# Shaping a minibinder for a mannitol phosphotransferase IIA protein

The target is the mannitol-specific phosphotransferase enzyme IIA component from Bacillota: MKEILPLKNIKLGLTLADKEEAIKTAGRVLVENGYVDENYIDCMLQREEVVSTYIGSQVAIPHGVDGSQQYIKHSGLSFLQVPEGVSFGPGKEAKLLIGIAGKNDEHLEMLAKIAGLLGDEENIEKLVSAQSQEEVAALFEGVV

The starting design is a helical minibinder of 74 residues: MKQENAYALADEVEILIEEAKESGGDYRYQYKYDLAEALLGILVEYYESSEDDDKEYKKALKARIEELKAMLNQ

The site centers on a helical stretch of the target from E106 to G119, with hydrophobic L108, L111 and L118 interspersed with small A112, A115 and G116. Alongside lie target R47, V50 and loop residues including I55, S57, I61 and H63.

All structures and binding effects here are computed predictions, not experimental measurements. Every replacement is made in the binder, and each variant is compared with the parent, the best design up to that point. The first parent has no reliable modelled position on the target, so its contacts are unknown.

## Binder helices 1 and 2

Q: What happens when E12V trades a charge on helix 1 for a branched hydrophobe, while I42L reshapes a side chain on helix 2?

A: Predicted affinity falls, and the pair is dropped. The variant has no dependable pose either, and the two effects cannot be separated.

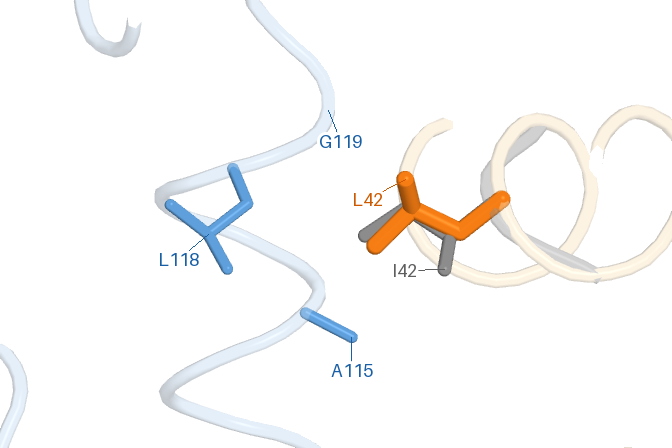
I42L near target A115, L118 and G119, with the old binder laid onto the new pose, the old side chain gray, the new one orange and target residues blue. The close-ups each come from a single predicted structure, whose polar contacts are dashed; a bond that most other predictions lack is treated as absent in the text.

Q: How does the binder respond to E45K, a charge reversal on helix 2?

A: Predicted binding is weaker, so E45 stays. The negative charge may be useful here, but with both poses uncertain, no contact shows why.

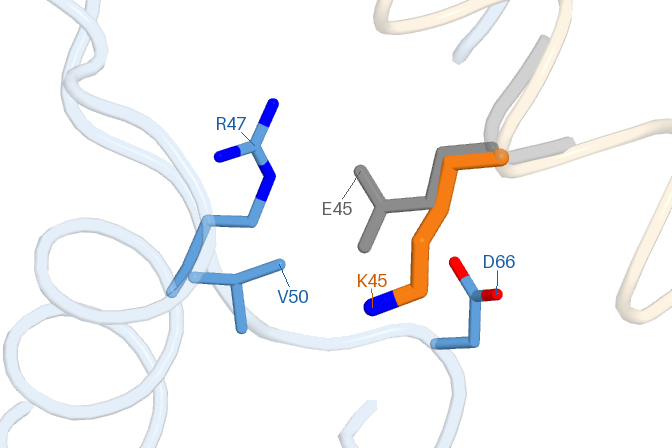
E45K with target R47, V50 and D66.

Q: What does L35I do by moving a side-chain branch closer to the backbone of helix 2?

A: Predicted affinity is about the same, and the parent stands. This conservative replacement leaves the binder's placement unresolved.

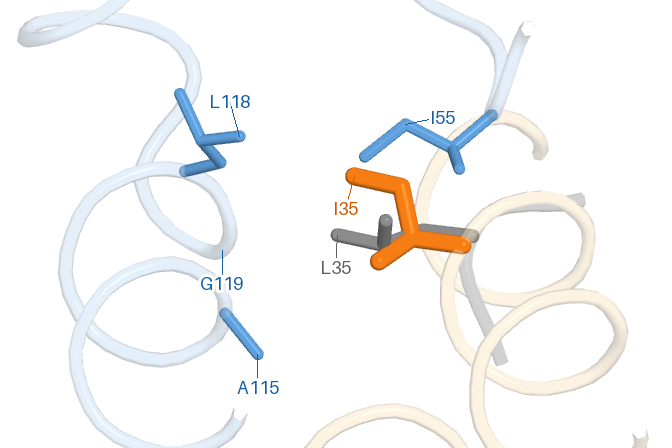
L35I with target I55, A115, L118 and G119.

Q: And Y46E, which turns an aromatic residue on helix 2 into an acid?

A: Predicted binding hardly changes, and Y46 remains. Without a settled pose, this says little about what the ring could contribute.

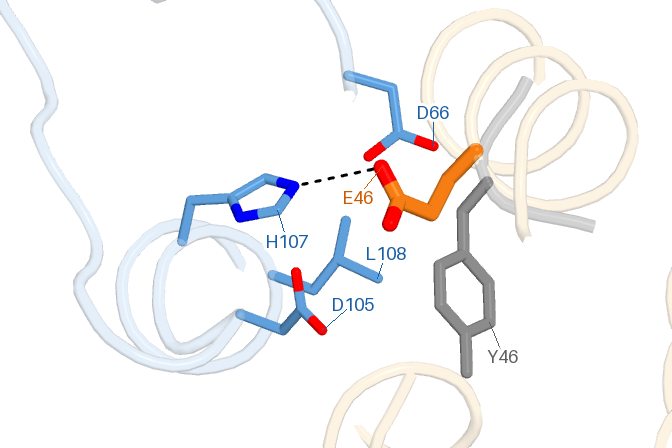
Y46E with target D66, D105, H107 and L108.

Q: What comes of E12D, which shortens the helix 1 side chain but keeps its charge?

A: The variant is set aside, since predicted affinity falls. No clear pose emerges, though aspartate's poor fit in helices could play a part.

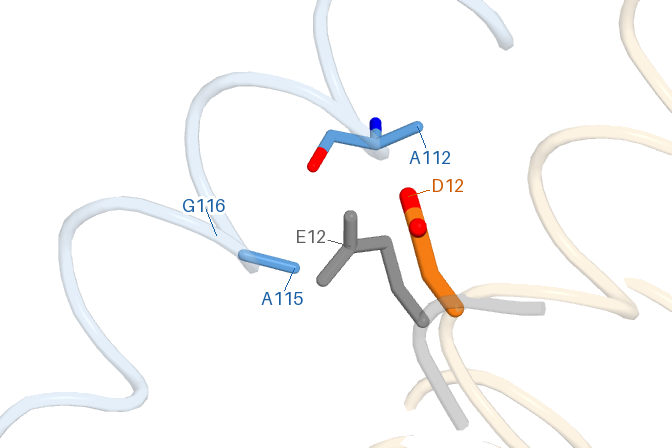
E12D with target A112, A115 and G116.

Q: How do L16Y on helix 1 and L39K on helix 2 fare together?

A: They give weaker predicted binding and are discarded. Both leucines give way to more polar residues, which might cost hydrophobic packing, but the placement is still too doubtful to tell.

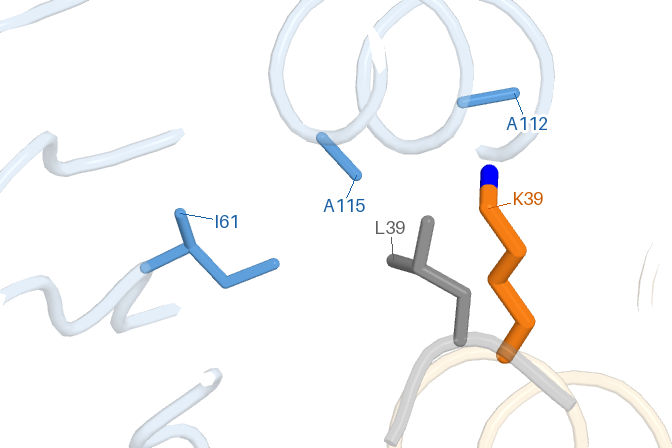
L39K with target I61, A112 and A115.

Q: What follows from introducing amides with E19N on helix 1 and I42Q on helix 2?

A: Predicted affinity holds roughly level, so neither is kept. This variant does settle into a pose, with Q42 hydrogen bonding to target R47 and lying against I61 and L111, while N19 makes no lasting contact. A definite pose need not mean stronger predicted binding.

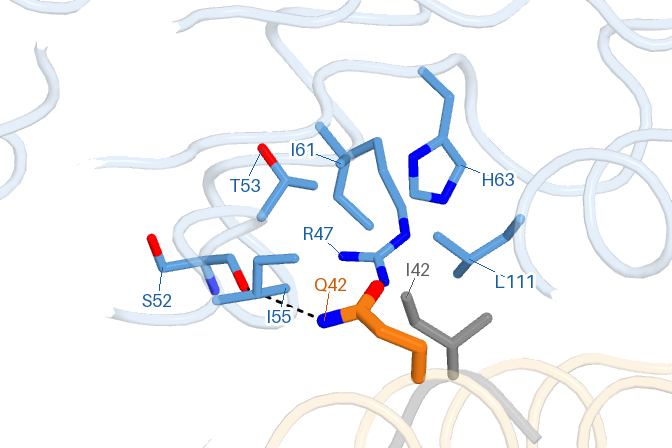
I42Q with target R47, I55, I61, H63 and L111.

Q: What is the effect of pairing E19Y on helix 1 with the charge reversal K32E on helix 2?

A: Predicted binding is weaker, and the parent is unchanged. The pose is uncertain, so there are no contacts to explain the loss.

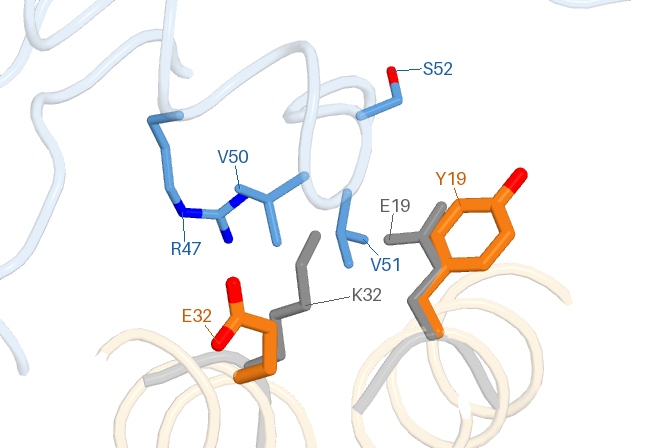
K32E and E19Y near target R47, V50, V51 and S52, with the old binder laid onto the new pose.

## Along the target's D105 to G116 stretch

Q: What happens when E12A cuts the helix 1 glutamate back to a methyl group?

A: Predicted affinity rises sharply, and this variant becomes the parent. The binder now has a well-defined pose, with A12 resting on target A112. A small, uncharged residue probably lets the helices approach closely, where glutamate or aspartate would bury a charge. Valine's branch may also be too bulky, although it came with a second replacement.

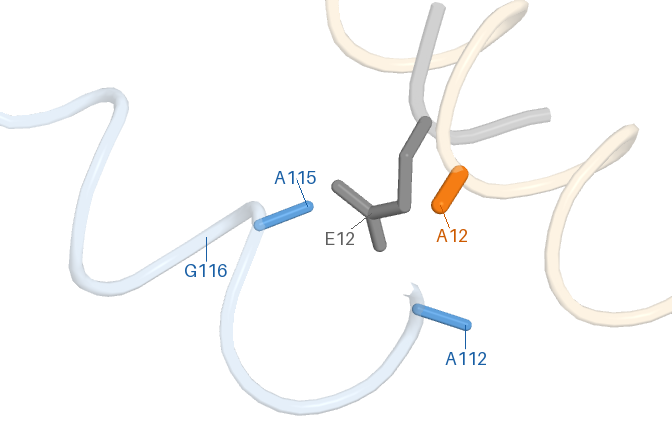
E12A with target A112, A115 and G116.

Q: Binder A6 on helix 1 grazes target L108, and Y46 on helix 2 rests against D105 and L108. What do A6K and Y46R do?

A: Predicted binding is far weaker, and both are dropped. The binder loses its defined pose. Placing positive charges beside the hydrophobic L108 may be costly, despite the nearby aspartate, but either replacement could be responsible.

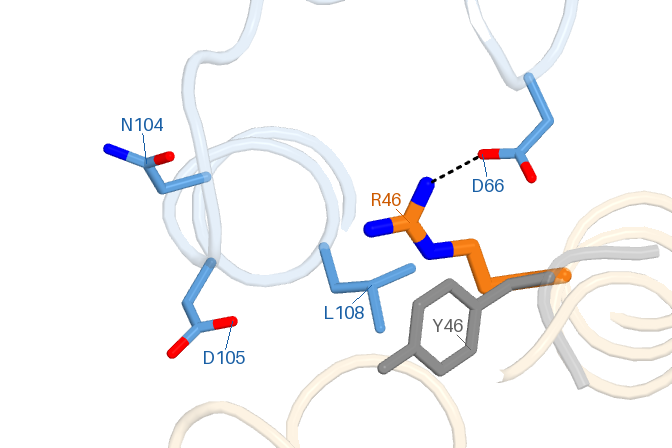
Y46R with target D66, N104, D105 and L108.

Q: On helix 1, N5 hydrogen bonds to the backbone of target D105 and touches E109. How does N5Y compare?

A: Predicted affinity rises, and Y5 joins the parent. The hydrogen bond disappears, and the tyrosine lies against target E106 and E109. Its broad ring plausibly covers enough of their side chains to outweigh the lost bond.

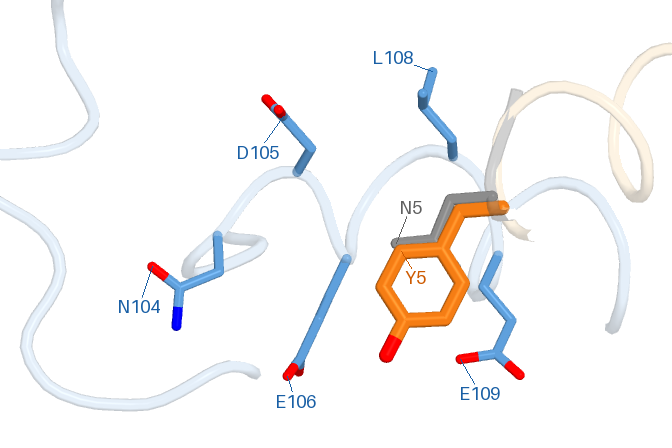
N5Y with target D105, E106, L108 and E109.

Q: Binder A12 sits on target A112, while Y27 on helix 2 has no consistent contact. What results from A12M with Y27R?

A: Predicted affinity falls steeply, so the parent stays. M12 reaches target A112, A115 and G116, and R27 stays clear of the target. Methionine is the likelier cause, as a long side chain could prop the helices apart. That would fit the earlier results at position 12, and shows that touching more of the target is not always a gain.

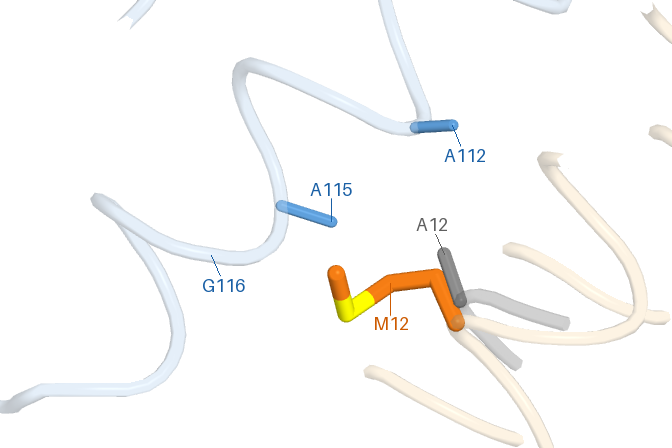
A12M with target A112, A115 and G116.

## Helix 2 near target S57 and E121

Q: Binder Y31 leans on target S57 and G119, and L35 on I55 and L118. What do Y31N and L35I do together?

A: Predicted binding is stronger, and both are carried forward. N31 hydrogen bonds to S57, while I35 keeps the leucine's partners. Elsewhere, binder L39 gains contact with target A115, and binder I42 loses H63. A compact amide may suit this polar spot better than a ring. L35I alone changed little, but that was before the binder had a clear pose, so the credit remains unassigned.

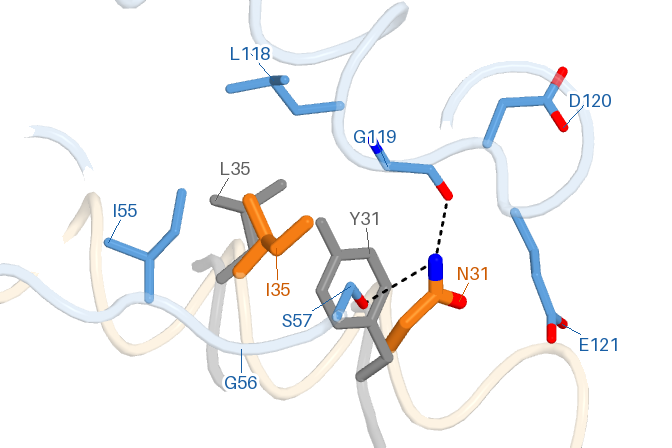
Y31N and L35I with target I55, S57, L118 and G119.

Q: Binder Y27 has no regular partner, and R28 only brushes target E121. What about Y27R with R28K?

A: Predicted affinity is essentially unchanged, and the pair is not adopted. Both new side chains merely skim E121, apparently too loosely for the opposite charges to matter much.

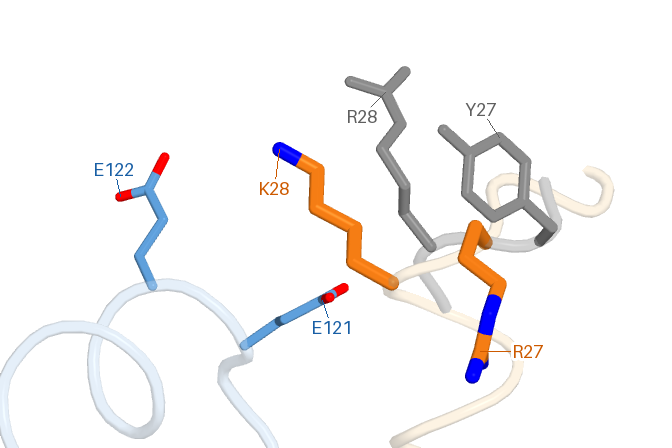
Y27R and R28K with target E121 and E122.

## The start of helix 1 and the outer positions

Q: In this parent, Y5 covers target D105, E106, L108 and E109, and L9 on the same helix meets L108, L111 and A112. How do Y5H and L9M fare?

A: Predicted binding is much weaker, so Y5 and L9 stay. H5 hydrogen bonds to target E109 and the D105 backbone and still touches E106, but gives up L108. M9 keeps L108 and L111 but loses A112. Binder L39 also parts from target A115, and binder Y46 from D105. The new hydrogen bonds seem not to repay the looser packing, though neither replacement is tested alone.

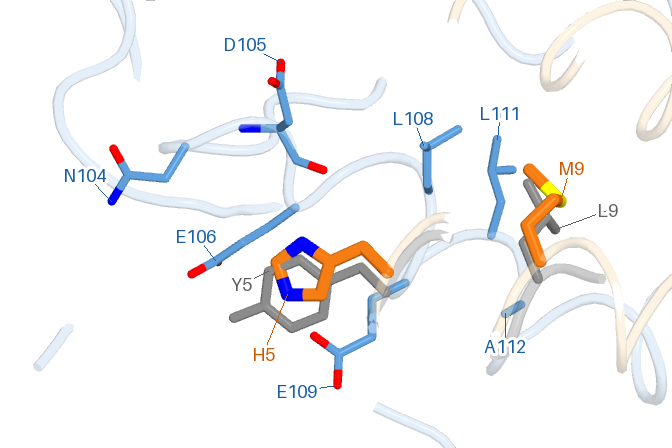
Y5H and L9M with target D105, E106, L108, E109, L111 and A112.

Q: A70, on binder helix 3, has no steady contact with the target. What does A70S do?

A: Predicted affinity barely moves, and A70 is retained. The serine finds no target partner either, as expected for a position away from the interface.

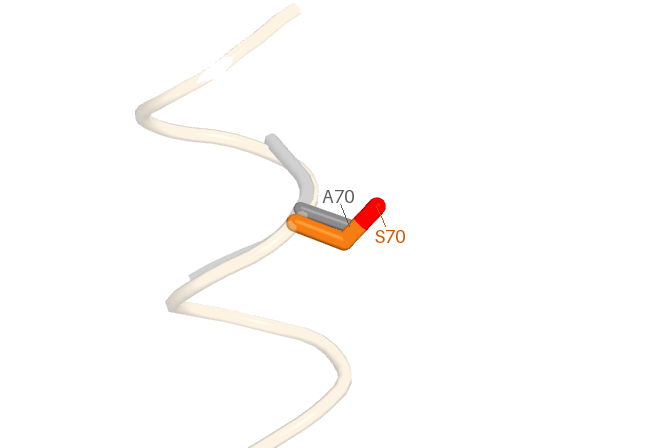
A70S, with no target residue close enough to be drawn.

Q: Y5 still lies across target D105, E106, L108 and E109, while V44 on helix 2 makes no lasting contact. What comes of Y5R with V44I?

A: Predicted binding is about as strong as before, so the parent stands. R5 forms salt bridges with E106 and E109 and a hydrogen bond to the backbone of target N104, while I44 stays off the target. Charge pairing may roughly replace what the ring provides, since exposed salt bridges must compete with water.

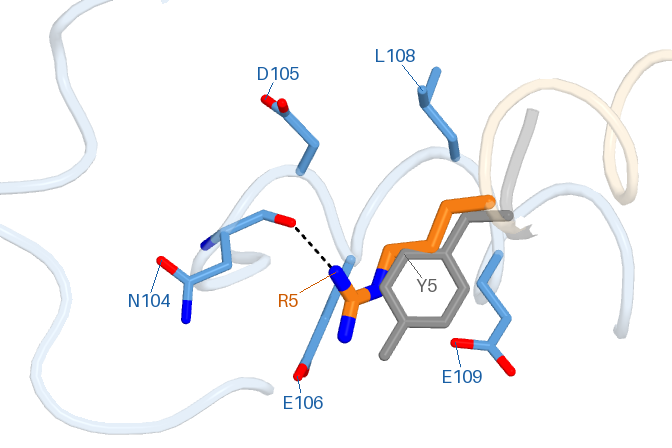
Y5R with target N104, D105, E106 and E109.

## Helix 2 beside target I55 and E121

Q: Binder A38 presses against target I55, and Y27 remains without a partner. What is the effect of Y27R with A38G?

A: Predicted affinity rises, and both enter the parent. R27 has no stable contact, and G38 only grazes I55. Binder L16 now reaches target A115, N31 reaches E121, and I35 reaches S57. In exchange, binder Y5 leaves L108, I42 leaves L111, and K32 loses a hydrogen bond to the G119 backbone.

Removing the methyl group may let helix 2 settle differently, even though glycine usually destabilizes helices. A38G is never tested alone, however, and R27 could add longer-range attraction to the acidic target.

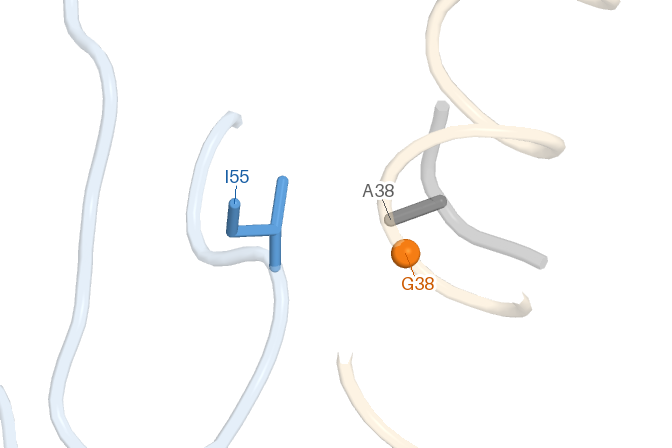
A38G with target I55.

Q: With arginine now at position 27, binder R28 still just brushes target E121. What does R28K do on its own?

A: There is no appreciable change in predicted binding, and R28 stays. Lysine carries the same charge and makes the same glancing contact, so the two seem interchangeable here.

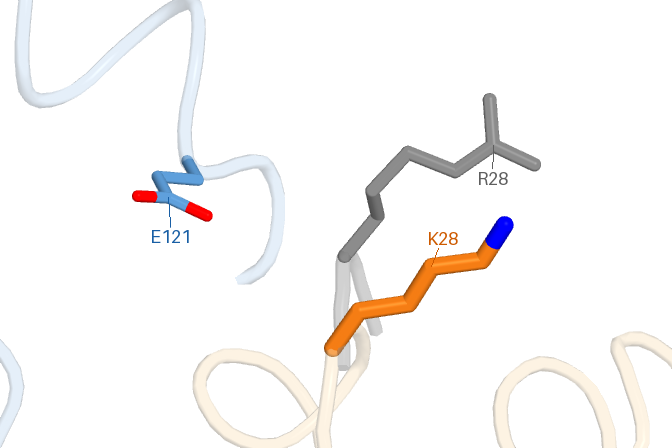
R28K with target E121.

## The whole interface

The best design carries N5Y, E12A, Y27R, Y31N, L35I and A38G. Its modelled interface is well defined, and its predicted binding is far stronger than that of the start.

Its sequence is: MKQEYAYALADAVEILIEEAKESGGDRRYQNKYDIAEGLLGILVEYYESSEDDDKEYKKALKARIEELKAMLNQ

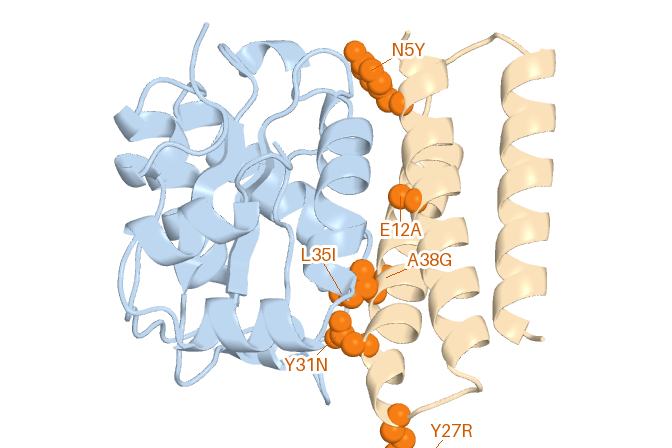
The final complex, with the target pale blue, the binder pale orange and side chains that differ from the start shown as orange spheres.

The predictions favor a close, mostly hydrophobic fit along the target helix. The clearest preference is for alanine at binder position 12, opposite target A112. Around it, binder L9 and L16 cover target L111, A112 and A115. From helix 2, binder I35, L39 and I42 share target I55 and extend to L118, A115 and I61, respectively. Glycine at position 38 accompanies a gain, though its own share is uncertain.

At the edges, the predictions favor a large side chain at position 5 over target E106 and E109, with tyrosine ahead of asparagine and arginine apparently comparable to tyrosine. Binder N31 hydrogen bonds to target S57 and the backbone of L118 and G119, with binder K32 resting on G119. Binder E45 forms a salt bridge with target R47, and binder Y46 covers D105 and L108.

The models argue against acidic or bulky residues at position 12 and a positive charge at 45. With less certainty, because the replacements came in pairs, they also disfavor positive charges beside target L108 and trading snug packing around positions 5 and 9 for hydrogen bonds.